# Changes to a minibinder against an Oikeobacillus pervagus acetyltransferase

The target is the N-acetylglutamate synthase-like GNAT family acetyltransferase from Oikeobacillus pervagus.

Target sequence: MLKTIRKASEKDVDRIMKFLQEAKVSTADVDSQLHPFLLLESDNGEVLATLGIHMQEGKGLLRSLVISPCVEQYEVVALFREAFKFAVEERLEKIYLYTKLNSAVDFFHLLGFQKVDVDDSPSFVKSYKQFSEAILMEKSFSV

Starting binder: MSEEERIRREARELAEEGYEASLDFWLLMAEARELARRLGKRVRAVEKRDPSGNYYPEIVFEDA

Backbone model:
């Protein structure tokens, strides 16, 4: 089945909010006027995954990353690769994400992320830490 | 603790702290599928209800 990845526009806000609410994820970040989202869609237009990118001062924080169970690993990798292209186009120096899983660190290493100290991260990244045990991952881009 | 028990515990912890932390849950499912393959079992995410009536996914291993 063919799936596509694209940037969301203002007309997608309600669909994104519904998708995040059904996954019981915070919708506070869904504001297409401030923060872009990438969508993975089925061939019939159903949202299968979202990835939000909160940008500030040449840095980005990946947030609101929700993935339906039917999505395969290569599709998740493709979603991250599109996010990296977007980050380069926006001239971001670094992007960040949080994970709670120690086992996820190896997966993010394969995508070019490294574990970093939260205290050394930008203040806006620190403000989004949801859990005391969260692991902050950082990917740098050549600019 | 068995690997199955660890995976179930981690899935519950993710659900309790704000349903799914969805990339983390998706990665945990990938780990669970690999374990199930090694053990000759099946695995799936099952929608469950907590005592407050909220739905959450639970990872379930089944004999093949």
């Amino acid at each position: 089945m063919l799936k596509t990845i694209r940037k969301a526009s203002e007309k997608d806000v309600d669909r994104i909010m519904k998708f995040l609410q059904e996954a019981k994820v915070s919708t506070a970040d869904v504001d297409s006027q401030l923060h872009p989202f990438l969508l993975l869609e089925s061939d019939n237009g159903e949202v299968l995954a979202t990835l939000g990118i909160h940008m500030q001062e040449g840095k980005g924080l990946l947030r609101s990353l929700v993935i339906s169970p039917c999505v395969e690993q290569y599709e998740v990798v493709a979603l991250f690769r599109e996010a990296f292209k977007f980050a380069v186009e926006e001239r971001l120096e670094k992007i960040y994400l949080y994970t709670k899983l120690n086992s996820a660190v190896d997966f993010f290493h394969l995508l070019g992320f490294q574990k970093v100290d939260v205290d050394d991260s930008p203040s806006f990244v620190k403000s989004y830490k949801q859990f005391s045990e969260a692991i902050l991952m950082e990917k740098s881009f050549s600019v | 603790m068995s690997e199955e028990e660890r995976i179930r515990r981690e899935a519950r912890e993710l659900a309790e702290e704000g349903y799914e932390a969805s990339l983390d849950f998706w990665l945990l499912m990938a780990e669970a599928r690999e374990l199930a393959r090694r053990l000759g079992k099946r695995v799936r995410a099952v929608e469950k209800r907590d005592p407050s009536g909220n739905y959450y996914p639970e990872i379930v291993f089944e004999d093949a």

Every verdict on binding here is calculated from the interface of a predicted structure, so neither structures nor outcomes have been measured.

## Step 1: L14A/Y19D

The calculation disfavors L14A/Y19D relative to the starting binder, which remains the incumbent, the best design so far. The changes trim a leucine in helix 1 and replace an aromatic ring in the following loop with a carboxylate. Neither design docks convincingly, so contacts cannot explain the difference.

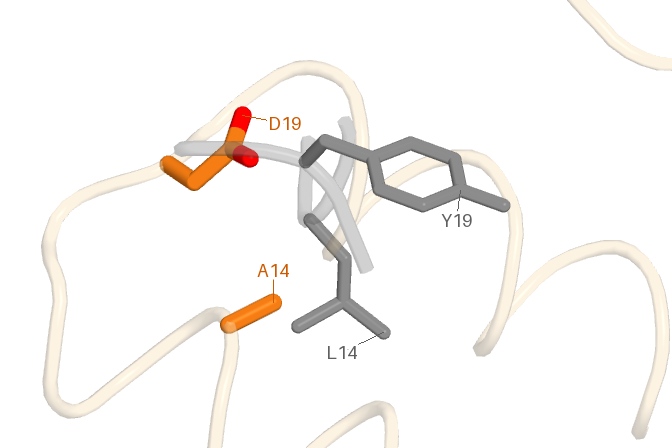
L14A/Y19D, with the old binder laid onto the new pose, old side chains gray and new ones orange; target residues, blue in close-ups, are too distant to appear. In every panel, a dashed line is a polar contact in that particular model; the text follows the consensus of the predictions, so the two can differ.

## Step 2: E17F/S22M/L23M

E17F/S22M/L23M is predicted to bind more weakly and is dropped. Two polar loop residues become hydrophobic, and a branched leucine at the start of helix 2 becomes a flexible methionine. The extra nonpolar surface does not produce a well-defined complex.

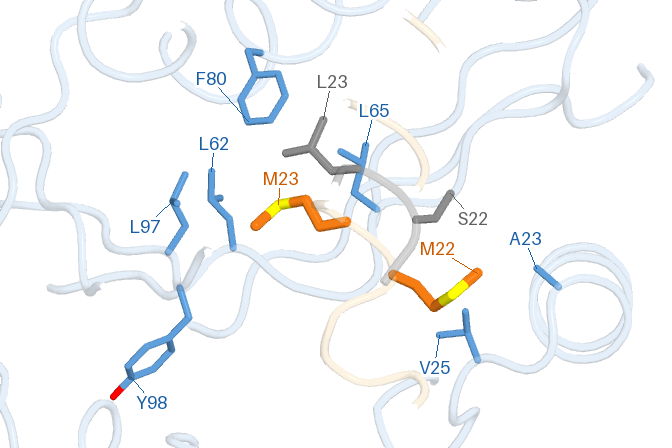
S22M and L23M near target V25, L62, L65, F80 and L97.

## Step 3: D24Q/Y55D

The pair D24Q/Y55D is predicted to be damaging, and the incumbent stands. A negative charge leaves helix 2, while another replaces a tyrosine in strand 2. Aspartate generally suits strands poorly, but without a reliable placement on the target the cause stays open.

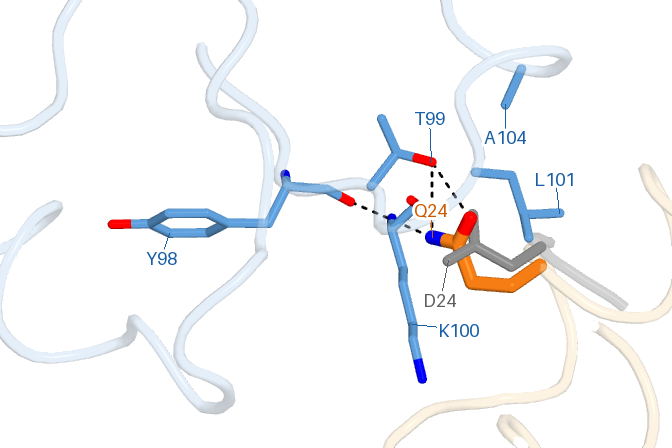
D24Q beside target T99, K100 and L101.

## Step 4: L27D/E31T

L27D/E31T is disfavored by the calculation and set aside. Both new residues are poorer helix formers than those they replace, and aspartate puts a charge at a hydrophobic position. Helix 2 may suffer on either count, though the docking is too uncertain to tell.

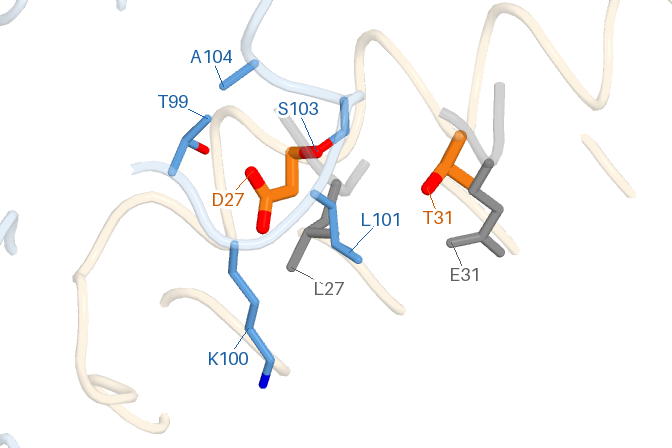
L27D/E31T near target L101, S103 and A104, with the old binder laid onto the new pose.

## Step 5: E10A/D24S/L28I

With E10A/D24S/L28I, the design is predicted to bind more weakly, so the starting sequence stays. Each helix loses a carboxylate, and helix 2 acquires a β-branched side chain. Again there are no dependable contacts to compare.

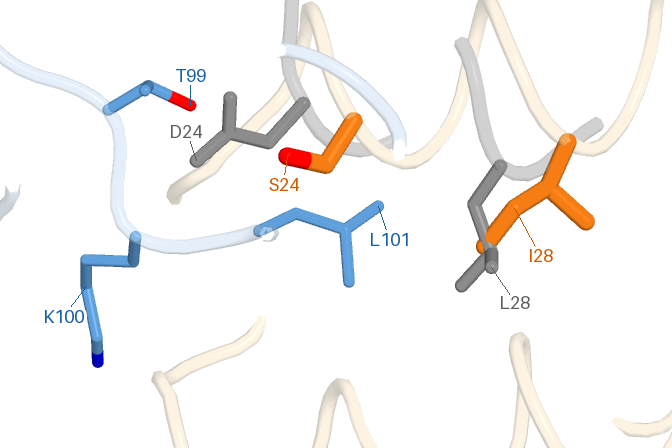
D24S and L28I beside target T99, K100 and L101.

## Step 6: E13Q/Y19E

E13Q/Y19E is predicted to bind more tightly and becomes the incumbent. The binder now takes a definite position, with E19 in its loop hydrogen bonding to target Q130. Binder Q13, in helix 1, makes no consistent contact. The new bond may help seat the loop, but the effects of the two changes cannot be separated.

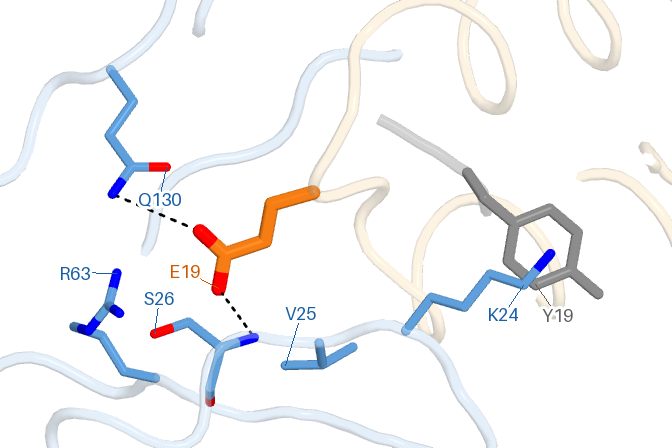
Y19E near target K24, R63 and Q130, with the old binder laid onto the new pose.

## Step 7: E19D/D24R/W26L

The calculation strongly disfavors E19D/D24R/W26L, which is discarded. In the incumbent, binder E19 reaches target Q130, and binder D24 hydrogen bonds to target T99 and the K100 backbone. Binder W26 lies against target I67, E72, Q73 and V76. The variant has no reliable placement. One plausible cause is that a long, positive arginine cannot replace a compact hydrogen-bond acceptor, though shortening the other two side chains may also matter.

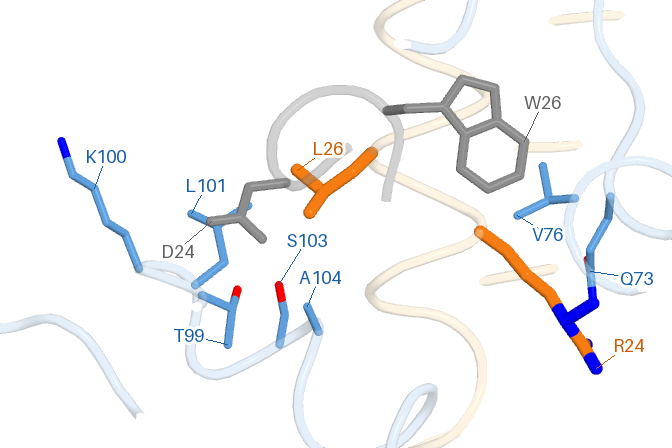
D24R and W26L with target Q73, V76, T99, K100 and L101.

## Step 8: E10S/E17K/E20W

E10S/E17K/E20W is predicted to bind far more weakly, leaving the incumbent in place. Beforehand, binder E10 rests on target L101, binder E17 forms a salt bridge with target K100, and binder E20 only grazes target K24. Afterward the docking becomes uncertain. Reversing the charge at position 17 could relieve repulsion from target E133, but it would also set lysine against lysine, which may contribute to the loss.

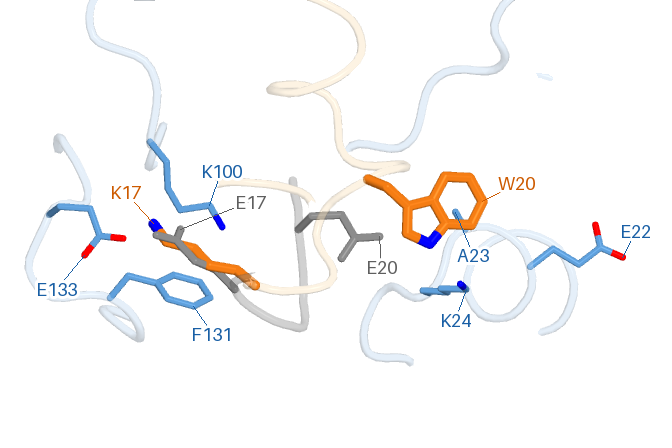
E17K and E20W near target K24, K100, F131 and E133, with the variant laid onto the earlier design's pose.

## Step 9: E19W/E20K

E19W/E20K is predicted to be advantageous, and both changes carry forward. Neither new loop residue holds a steady contact, and the bond to target Q130 disappears. Elsewhere, binder E10 trades packing on target L101 for hydrogen bonds to target S103, and the backbone of binder Q13 bonds to target K100. Binder E17 loses its salt bridge and its contact with target F131, so these appear dispensable. The benefit seems indirect, perhaps arising from how helix 1 sits.

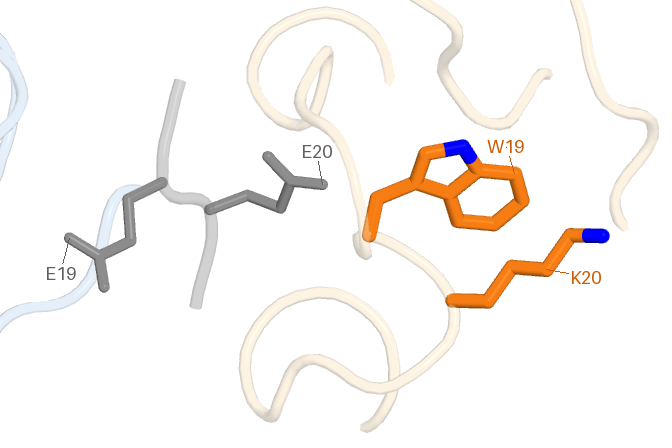
E19W/E20K, with the old binder laid onto the new pose and no target residue near enough to draw.

## Step 10: Q13M/L27I

The calculation favors Q13M/L27I, making it the incumbent. Position 13, previously bonded through its backbone to target K100, now lays a methionine against target E133. Binder I27 keeps the leucine's contacts with target F107 and F108 and adds A104, while binder W26 also reaches target F107. Broader packing is a reasonable explanation, although neither change is tested alone.

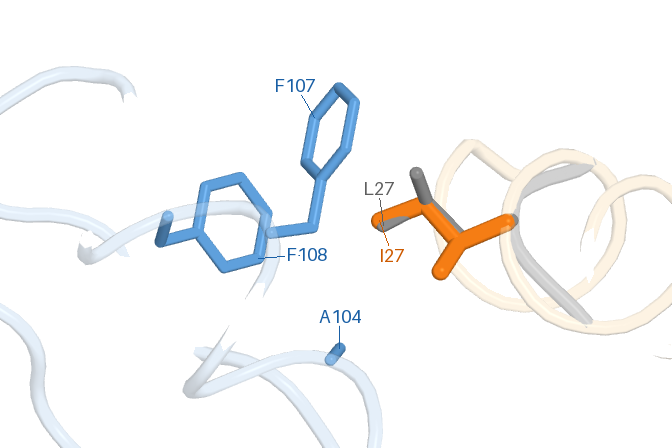
L27I facing target A104, F107 and F108.

## Step 11: W26Q/I27L

W26Q/I27L is predicted to bind more tightly and is adopted. Glutamine preserves the tryptophan's hydrogen bond to the target V71 backbone while giving up its broad packing. The restored leucine touches target A104 and F107, and binder L23 gains contact with target V76. A large ring at position 26 thus appears unnecessary, and removing it may let helix 2 settle differently. Leucine and isoleucine at 27 each appear in a favored pair, so their relative merit is unresolved.

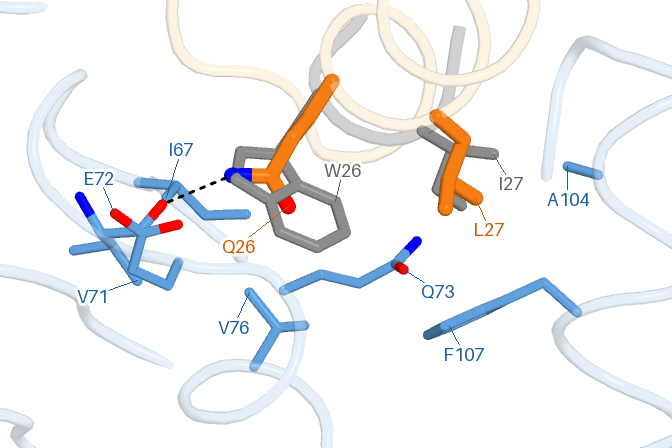
W26Q/I27L among target I67, V71, V76, A104 and F107.

## Step 12: A21D/E34R/D63P

The combination A21D/E34R/D63P is favored by the calculation and takes over as incumbent. The binder shifts, and loop position 21 exchanges a backbone-to-backbone bond with target I67 for a hydrogen bond to the target S26 backbone. In helix 2, R34 packs against and hydrogen bonds to target Q73, where glutamate had no lasting partner. Position 63 makes no steady contact before or after.

Binder M13 moves from target E133 to K100 and L101, binder E16 bonds to the target S132 backbone, and binder L23 leaves target I67 and V76. Aspartate's ability to accept hydrogen bonds and arginine's reach may together support this arrangement.

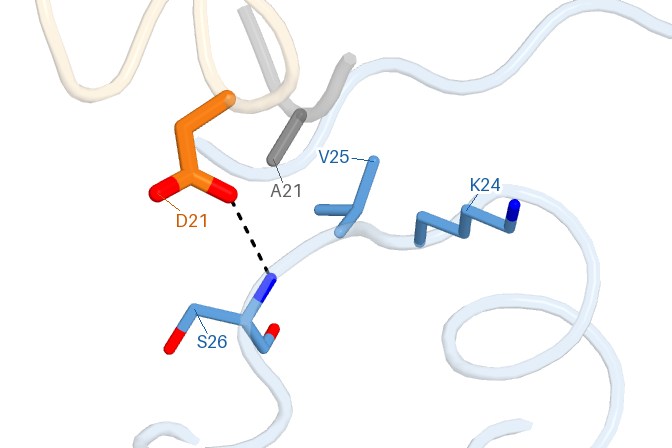
A21D beside target K24, V25 and S26, with the old binder laid onto the new pose.

## Step 13: D24N/R33M

D24N/R33M is predicted to be severely damaging and is not kept. In the incumbent, binder D24 hydrogen bonds to target T99 and the backbone of K100 and L101. Binder R33 bonds to the target I67 backbone and leans on target P69. The variant no longer docks convincingly. Asparagine keeps aspartate's size but loses its charge and swaps an acceptor for a donor, while methionine lacks arginine's donors. Either loss could be responsible.

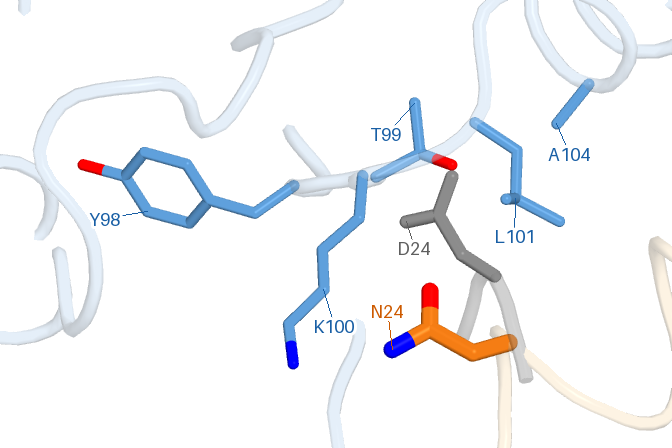
D24N beside target T99, K100 and L101.

## Step 14: E16Q/D24E

With E16Q/D24E, the design is predicted to bind much more weakly, and the incumbent holds. Binder Q16 makes a hydrogen bond to target K100 in place of a salt bridge and loses target F131 and S132. Binder E24 still bonds to target T99 but misses the neighboring backbone, and the pose shifts. Charge alone seems insufficient at 24, where an extra methylene may misplace the carboxylate, though the change at 16 could share the cost.

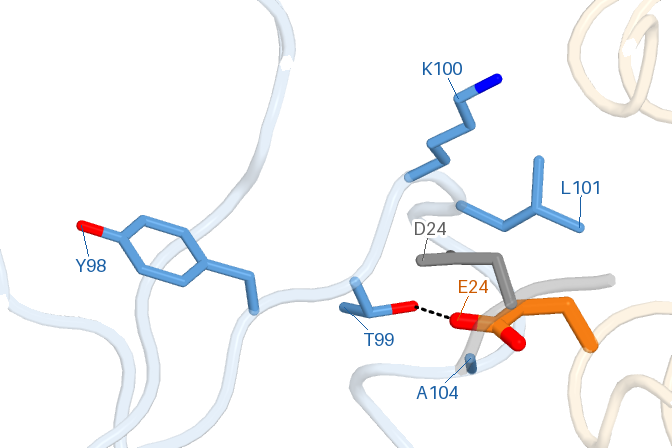
D24E with target Y98, T99, K100 and L101.

## Step 15: E16I/D24Q

The calculation heavily disfavors E16I/D24Q, so neither change is retained. Isoleucine cannot form the loop's salt bridge to target K100, and glutamine is both longer than aspartate and neutral. No dependable complex emerges. The result fits a need for one or both of these binder carboxylates around target K100.

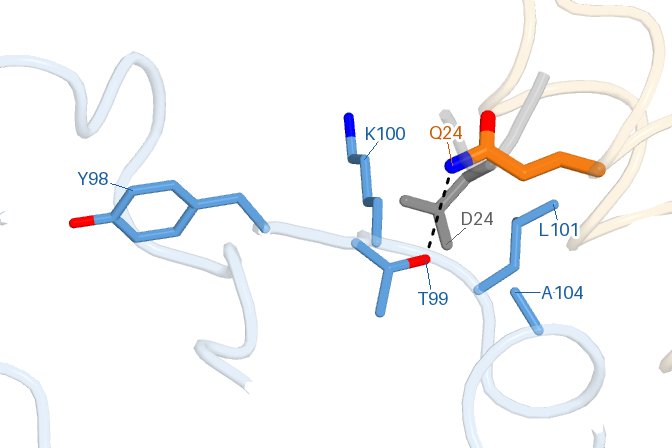
D24Q near target T99, K100, L101 and A104.

## Step 16: D21G/R34E

D21G/R34E is predicted to bind far more weakly and is rejected. Binder G21 gives up the bond to target S26 and pairs with the target I67 backbone, as alanine did, while binder E34 loses target Q73. The binder shifts, and its L23 gains packing on target I67, V76 and F80, but its M13 and E16 lose hydrogen bonds. This largely undoes step 12 with P63 still present, suggesting that the earlier gain came from D21, R34 or both.

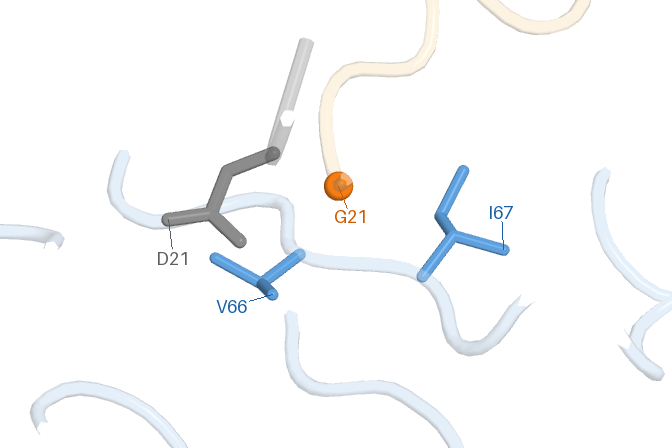
D21G beside target V66 and I67, with the old binder laid onto the new pose.

## Step 17: R33V/R34Q

R33V/R34Q is predicted to be damaging, and the incumbent keeps both arginines. Binder V33 still touches target P69 but loses the bond to the target I67 backbone. Binder Q34 bonds to the target V71 backbone instead of Q73, and binder D24 loses its bond to the target L101 backbone. Long, positively charged donors appear to suit this part of helix 2 better than shorter, neutral residues.

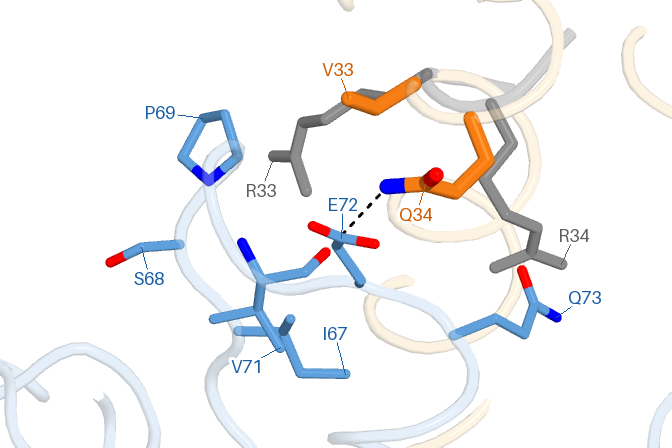
R33V/R34Q facing target I67, P69, V71, E72 and Q73.

## The resulting design

The best design is that of step 12, which is predicted to bind far more tightly than the start and has a confidently modelled interface. Its net changes are E13M/Y19W/E20K/A21D/W26Q/E34R/D63P.

Final binder: MSEEERIRREARMLAEEGWKDSLDFQLLMAEARRLARRLGKRVRAVEKRDPSGNYYPEIVFEPA

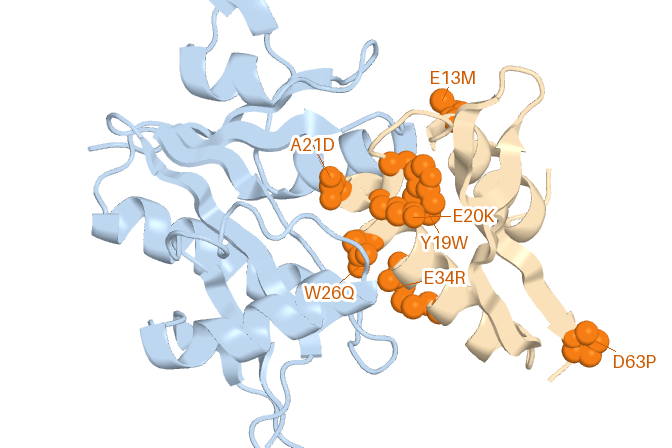
The whole final complex, with the target pale blue, the binder pale orange and side chains that differ from the start as orange spheres.

## What this target wants from a binder

At the target's T99–L101 segment, the predictions favor a short carboxylate, binder D24, that accepts backbone hydrogen bonds, together with binder E16 as a salt-bridge partner for target K100. Binder E10, M13, L14 and L28 supply packing around target L101. Every replacement of D24 is disfavored, although always alongside other changes.

Along helix 2, the predictions favor aliphatic side chains at 23 and 27, covering target L65, L97, F107 and F108. Glutamine suffices at 26, where it finally lies along target L65–I67 and bonds to the I67 backbone, beside the binder's small A30. Arginines at 33, 34 and 37 engage the target's I67 backbone, Q73 and E72, respectively. In the binder loop, aspartate at 21 provides an acceptor for the target S26 backbone.

The predictions argue against lengthening or neutralizing binder D24, removing the charge of E16, replacing the arginines at 33 and 34, or trading these polar contacts for extra hydrophobic packing.